# Editing a minibinder against UPF0102 protein DCS88_08585

The target is UPF0102 protein DCS88_08585 from Alphaproteobacteria.

Target sequence: MTFWRQWLGRHGETLAEKTLLKDGYLILEKNHTSAMGEMDLIAQKHDNLVFCEVRSRRLVHSEEIGSIGESINAAKQRRLFMLAEAYLQRHPHLHHCVCRFDVILVAKRNQDWQIDWIKDAFRPGW

Starting binder: MSLEEKIEKVAKEESKLARDLKENGVGRIALPFKVEKGESKEEIISEFKKLFEEENIELVEEPKLVKFSGRKYVRIVIRPKKQ

Backbone model:
């Protein structure tokens, strides 16, 4: 991974975190890693437990973040669901929460950032 | 909660978020609002436009219907108006 892609990914995660904080979420985990994979952010607001995937992109020319929106494929959705289940098993105090999977798209456009927060972007299993 | 109540809540939250994130170099926020079966995109867009005007928030572009992971959203891109 190139230096610029790493920098963009880290900065995008930071902006996603600030976005959640500004919207009243408590950040529980950052860059959570397990045998099932990695989750960029895990956050809680009231009884909502949010597992958040962050995607970062530099927009060039006339590209728009919405025009390049990508679905999360079924295999990745299954891995993220398994990760969430494992997380909950290790945190019994969160069992009352309703789980939600979000995607935050972060785009660098010239001198500005754009945030596209897709709440409840997919539902686990069925 | 009624559709109108959901839209009002989201409009207020997104307006506050757009203003708060300016200090972090975020010049615009895209708001995808999920469209449920039987809901009119035209009515959703019209209500958002009214509420954002009341919040001193401008639309960056005309709202569009978009899809993400097989779901339909009205995507509205906003930024605070200059004072």
């Amino acid at each position: 991974m190139t230096f610029w892609r790493q920098w963009l990914g880290r900065h995008g995660e930071t902006l996603a975190e600030k976005t959640l904080l500004k919207d009243g979420y408590l950040i529980l985990e950052k860059n959570h890693t397990s045998a099932m994979g990695e989750m960029d952010l895990i956050a809680q607001k009231h009884d909502n437990l949010v597992f958040c995937e962050v995607r970062s992109r530099r927009l060039v020319h006339s590209e728009e973040i919405g025009s390049i929106g990508e679905s999360i494929n079924a295999a990745k959705q299954r891995r993220l669901f398994m990760l969430a289940e494992a997380y909950l098993q290790r945190h019994p105090h969160l069992h009352h929460c309703v789980c939600r999977f979000d995607v935050i798209l972060v785009a660098k456009r010239n001198q500005d950032w754009q945030i596209d927060w897709i709440k409840d972007a997919f539902r686990p299993g069925w | 909660m009624s559709l109108e109540e959901k839209i009002e809540k989201v409009a207020k939250e997104e307006s506050k978020l757009a203003r708060d994130l300016k200090e972090n170099g975020v010049g615009r926020i895209a708001l995808p609002f999920k469209v449920e079966k039987g809901e009119s995109k035209e009515e959703i867009i019209s209500e958002f436009k009214k509420l954002f005007e009341e919040e001193n928030i401008e639309l960056v572009e005309e709202p569009k219907l978009v899809k993400f992971s097989g779901r339909k959203y009205v995507r509205i891109v906003i930024r605070p108006k200059k004072q």

All structures and binding outcomes here come from computation, and none has been measured.

Round 1. When p.Arg28Leu + p.Glu61His is introduced, the predicted complex is much weaker. In the incumbent, the best design so far, binder Arg28 lies against target Gln114 near Arg109, and binder Glu61 sits near target Glu64. Both edits remove a like-charge pairing, yet the variant cannot be placed reliably. Arginine's reach may matter more than the repulsion.

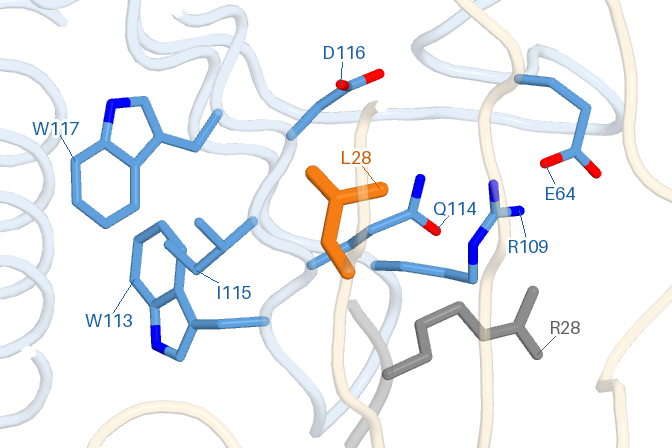
The p.Arg28Leu variant overlaid on the incumbent's pose near target Arg109 and Gln114, with the old side chain gray, the new one orange and target residues blue. Here and below, any dashes link polar atoms that lie close in one sampled model; only those that persist from model to model count as bonds in the text.

Round 2. Relative to the incumbent, p.Val26Tyr + p.Arg71Ile seems, in the model, to strongly disfavor complex formation. Binder Val26, in a loop, nestles among target Leu15, Trp113 and Ile115, where tyrosine may be too bulky. Binder Arg71 hydrogen-bonds to the backbone of target Asp120, which an isoleucine side chain cannot do. No dependable pose emerges.

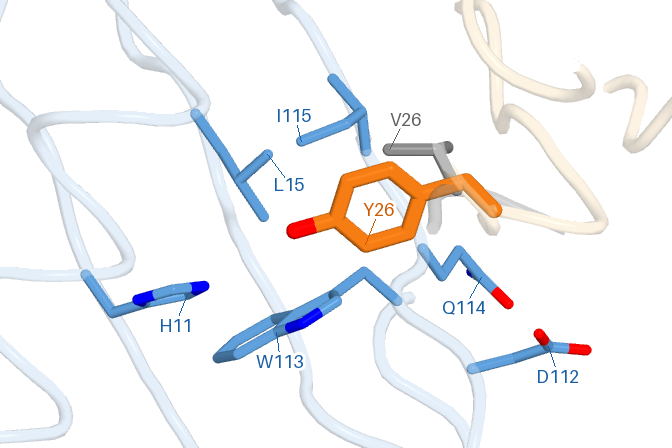
The p.Val26Tyr variant overlaid on the incumbent's pose, with target Leu15, Trp113 and Ile115.

Round 3. Given p.Glu4Lys + p.Glu47Leu, the variant is expected to surpass the incumbent in binding, and both edits carry forward. These positions, in the binder's first and second helices, make no lasting target contact before or after. Elsewhere, binder Glu23 now rests against target Lys22, its salt-bridge partner. The contacts do little to explain the gain.

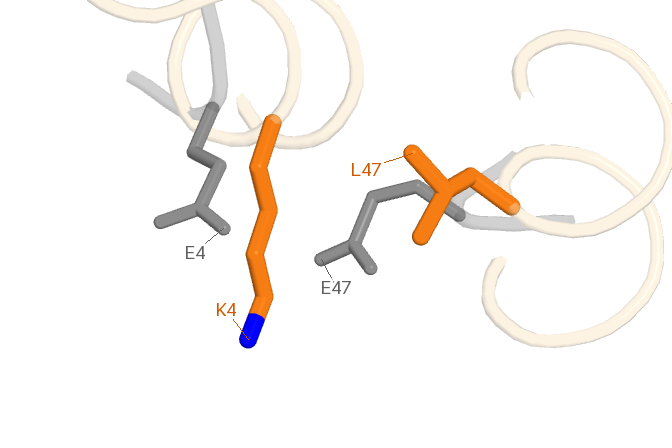
The p.Glu4Lys + p.Glu47Leu edits, with no target residue near enough to draw.

Round 4. With p.Leu31Phe + p.Val74Ile, the modelled complex is far weaker. Neither Leu31, in the binder's first strand, nor Val74, in its fourth, steadily touches the target, and the variant has no trustworthy pose. Contacts offer no explanation, though the two larger side chains together might crowd the binder's own fold.

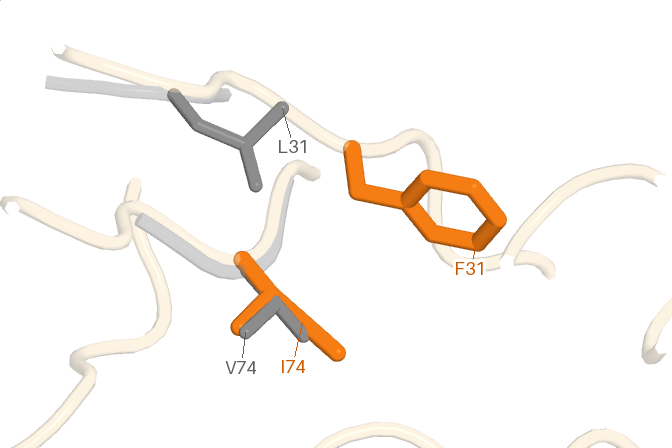
The p.Leu31Phe + p.Val74Ile variant overlaid on the incumbent's pose, with no target residue in range.

Round 5. Against the incumbent, p.Arg71Pro + p.Val77Ala is predicted to heavily disfavor association. Binder Arg71 bonds to target Asp120 and leans on Phe122, while binder Val77 only grazes target Gln114. Proline removes the hydrogen-bonding side chain and may distort the fourth strand, which could explain why the placement becomes uncertain.

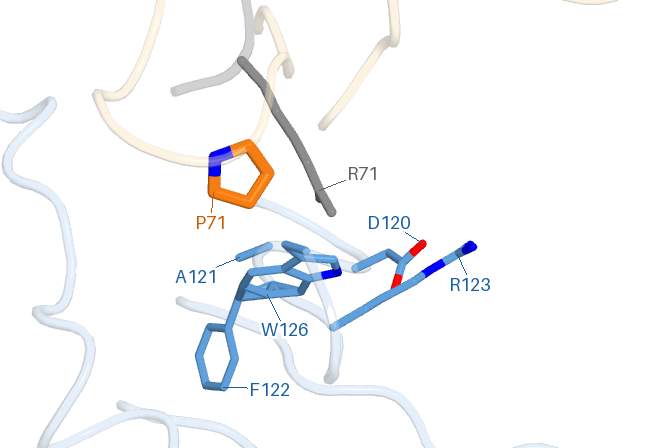
The p.Arg71Pro variant overlaid on the incumbent's pose, with target Asp120, Phe122 and Arg123.

Round 6. Given p.Ser69Trp + p.Arg71Ile, the variant is expected to fall short of the incumbent. Binder Ser69, in a loop, only skims the target, whereas Trp69 settles against target Ile72, Val103, Ala121 and Phe122. Binder Ile71, however, loses the hydrogen bond and merely brushes target Asp120 and Ala121. The added hydrophobic contact may only partly repay that loss.

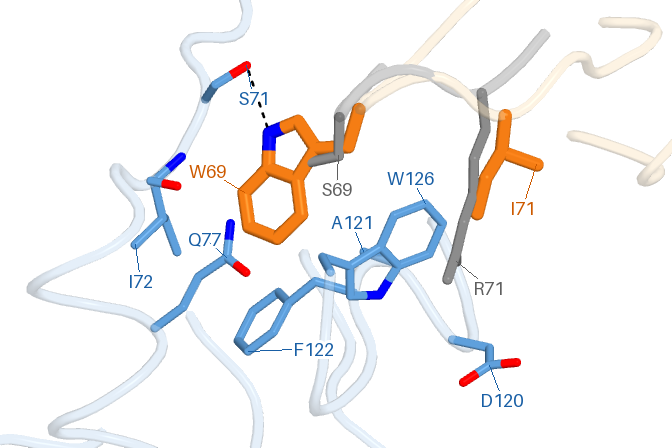
The p.Ser69Trp + p.Arg71Ile edits, with target Ile72, Asp120, Ala121 and Phe122.

Round 7. When p.Leu21Arg + p.Tyr73Gln is introduced, the computed complex is much weaker. Leu21, on the binder's first helix, meets target Thr19, and Tyr73, on its fourth strand, covers target Ile118. Both replacements are more polar, and arginine could also repel nearby target Lys22. With no reliable pose, these remain inferences.

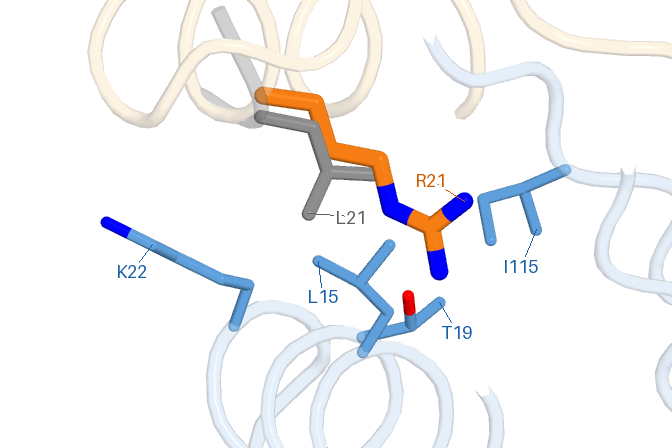
The p.Leu21Arg variant overlaid on the incumbent's pose, with target Leu15, Thr19 and Lys22.

Round 8. Relative to the incumbent, p.Gly25Ser + p.Ala30Ser appears to sharply disfavor the predicted complex. Binder Gly25 and Ala30 make backbone hydrogen bonds with target Trp113 and Ile115 respectively, and Ala30 also touches Asp116. The variant finds no convincing position. Serine may restrict a loop shape that glycine permits, or add an unwelcome hydroxyl where the strands meet.

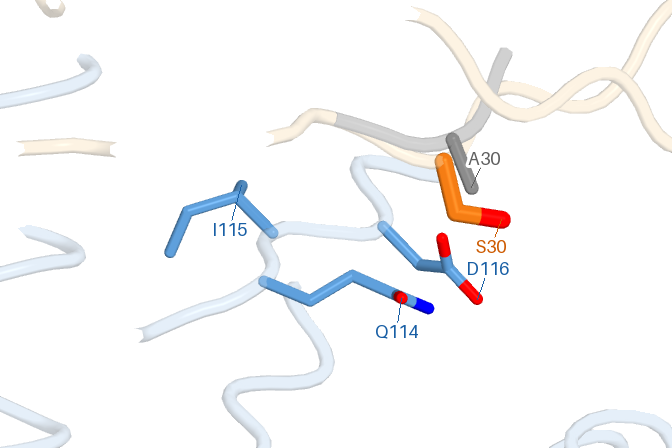
The p.Ala30Ser variant overlaid on the incumbent's pose, with target Gln114, Ile115 and Asp116.

Round 9. Given p.Arg28Ala + p.Arg75Tyr, expected binding falls far short of the incumbent's. Binder Arg28 lies along target Arg109 and Gln114, with its backbone bonded to Ile115. Arg75, on the binder's fourth strand, touches target Ile65 and Ile68 and forms a salt bridge with Asp116. Alanine lacks the reach and tyrosine the charge, perhaps explaining the unresolved pose.

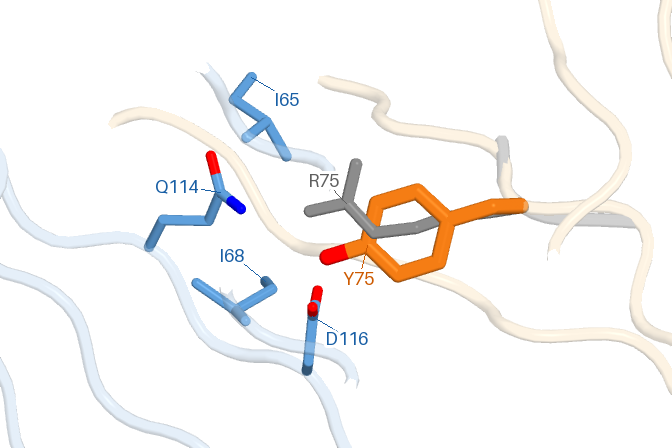
The p.Arg75Tyr variant overlaid on the incumbent's pose, with target Ile65, Ile68 and Asp116.

Round 10. With p.Phe68Gln + p.Arg71Leu, the predicted complex is far weaker. Phe68, on the binder's third strand, spreads across target Gly69, Glu70, Ser71, Val103, Ile118 and Ala121. Glutamine probably covers this partly hydrophobic patch poorly, and leucine cannot replace binder Arg71's bond to target Asp120. No credible arrangement results.

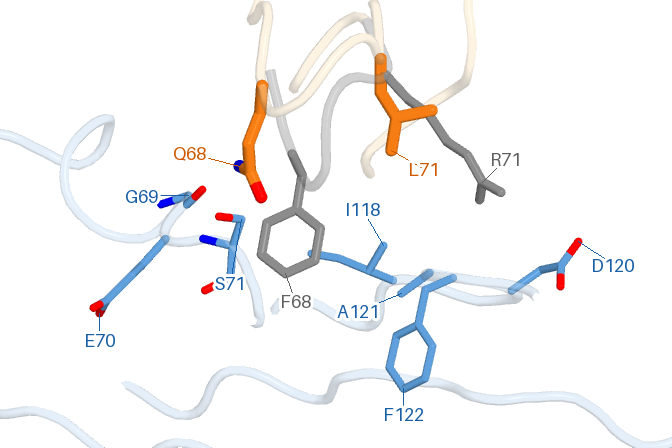
The p.Phe68Gln + p.Arg71Leu variant overlaid on the incumbent's pose, with target Ile118, Asp120 and Ala121.

Round 11. Compared with the incumbent, p.Arg28Tyr + p.Arg75Val is modelled as strongly disfavoring complex formation. The binder arginines that meet target Gln114 and Asp116 are again replaced together, and the pose is again uncertain. Both small and aromatic residues have now been tried at each site, so the lost salt bridge is a plausible common cause, though not an isolated one.

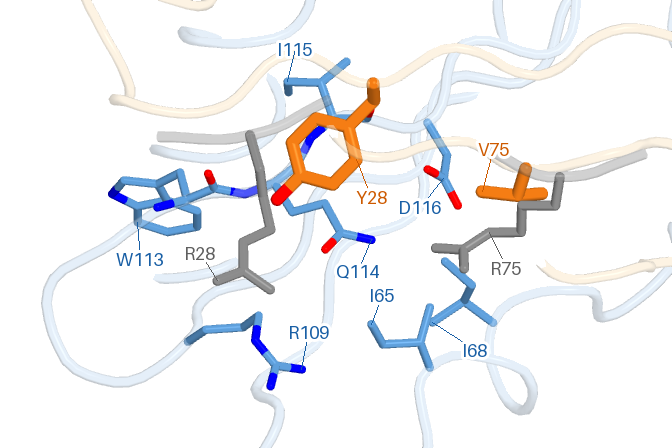
The p.Arg28Tyr + p.Arg75Val variant overlaid on the incumbent's pose, with target Arg109, Gln114 and Asp116.

Round 12. Given p.Leu21Gln + p.Arg75Gln, the variant is expected to bind far less well than the incumbent, and it cannot be positioned with confidence. Glutamine makes the binder's contact with target Thr19 more polar and cannot form a salt bridge with target Asp116. Binder Arg28 is intact here, which adds some weight to Arg75 mattering.

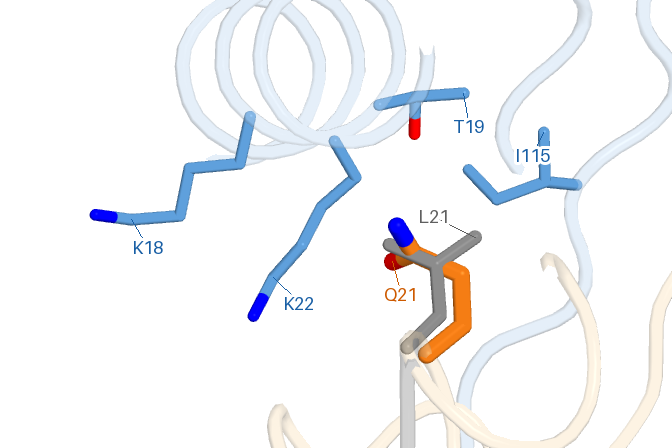
The p.Leu21Gln variant overlaid on the incumbent's pose, with target Lys18, Thr19 and Lys22.

Round 13. When p.Leu17Gln + p.Phe68Glu is introduced, the modelled complex is much weaker. The binder adopts a different pose: its helical position 17 leaves target Thr19 and Trp117 for Phe81, and Glu68 only brushes target Lys119, abandoning the patch around Ile118. Losing both hydrophobic side chains probably undermines the original arrangement.

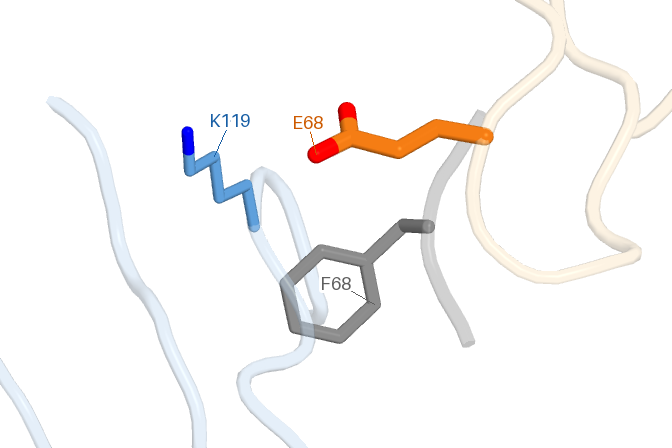
The p.Phe68Glu edit near target Lys119, with the incumbent overlaid on the new pose.

Round 14. Relative to the incumbent, p.Lys67Tyr + p.Phe68Thr seems to greatly disfavor the computed complex, leaving its pose in doubt. Binder Lys67 has no stable target contact, so suspicion falls on position 68. Threonine, like glutamine and glutamate, lacks the broad nonpolar face that phenylalanine offers target Val103, Ile118 and Ala121.

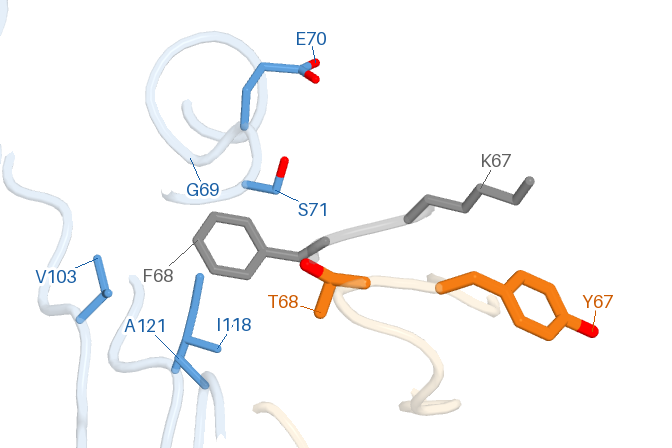
The p.Lys67Tyr + p.Phe68Thr edits, with target Val103, Ile118 and Ala121.

Round 15. Given p.Leu31Phe + p.Pro32Val, the variant is expected to far surpass the incumbent in binding, and both edits carry forward. Binder Phe31 now lightly touches target Trp117, while Val32 keeps proline's contact with target Ile118 but not with Trp117. Binder Ala30 gains a backbone hydrogen bond to target Trp117. Valine suits strands better than proline and may let the pairing extend. Phe31 also appeared in round 4, so its neighbors may matter, but neither edit is tested alone.

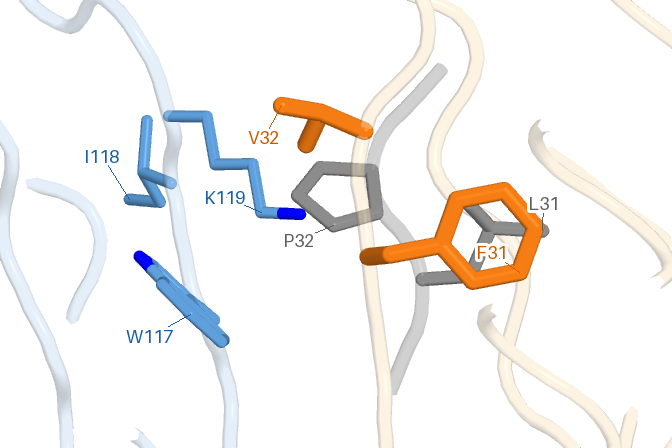
The p.Leu31Phe + p.Pro32Val edits, with target Trp117, Ile118 and Lys119.

Round 16. With p.Glu13Lys + p.Glu14Leu, the predicted complex is far weaker. On the binder's first helix, position 13 goes from no steady contact to a lysine near target Lys45, and position 14 loses its faint touch on target Lys119. The pose shifts, costing binder Glu23 its packing against target Lys22, Arg28 its packing against target Arg109, and Ser69 its hydrogen bond with target Ser71. A more positive helix may suit these target lysines poorly.

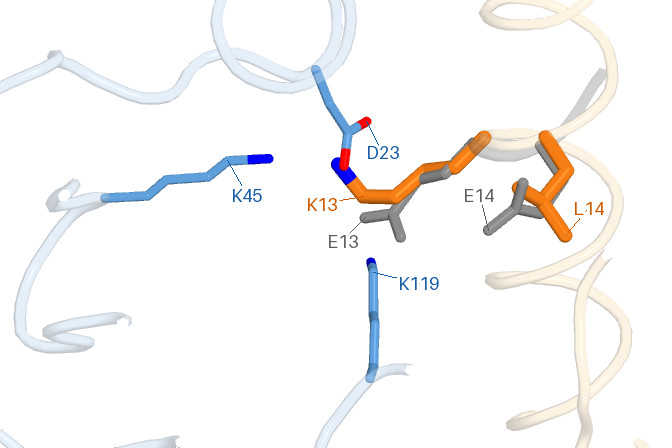
The p.Glu13Lys + p.Glu14Leu edits, with target Asp23, Lys45 and Lys119.

The best design overall comes from round 15 and carries p.Glu4Lys + p.Leu31Phe + p.Pro32Val + p.Glu47Leu. It is predicted to bind far better than the starting binder, with a confidently modelled interface.

Final binder: MSLKEKIEKVAKEESKLARDLKENGVGRIAFVFKVEKGESKEEIISLFKKLFEEENIELVEEPKLVKFSGRKYVRIVIRPKKQ

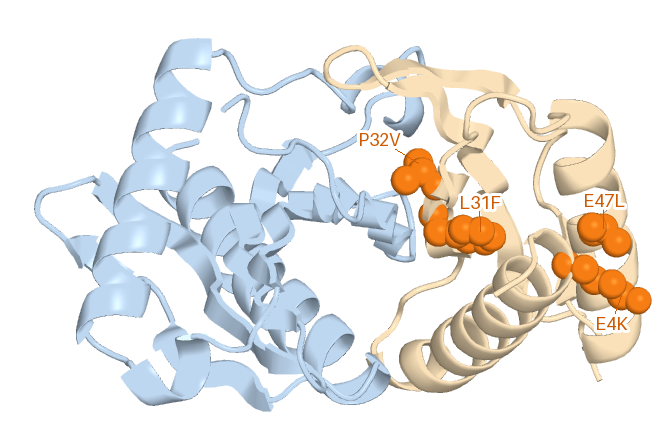
The whole final complex, with the target pale blue, the binder pale orange and side chains that differ from the start as orange spheres.

Because every round pairs two edits, preferences at single positions are inferred. The predictions favor a binder whose backbone pairs with the target strand from Trp113 to Trp117, through Gly25, Gly27, Arg28 and Ala30, followed by Phe31 and Val32. They favor nonpolar contacts around that pairing: compact Val26 among target Leu15, Trp113 and Ile115, Leu17 and Leu21 against target Thr19 and Lys22, and Phe68 on target Ile118, its remaining partner in the final model.

Charge and hydrogen bonding complete the modelled interface. Binder Glu23 pairs with target Lys22, Arg75 with target Asp116, and Arg71 with target Asp120, whose backbone also bonds to binder Tyr73. The predictions argue against replacing binder arginines 28, 71 and 75, even where a like charge sits nearby. They also discourage serine at binder positions 25 and 30, bulk at 26, polar replacements at 17, 21, 68 and 73, and giving up the acidic pair at 13 and 14.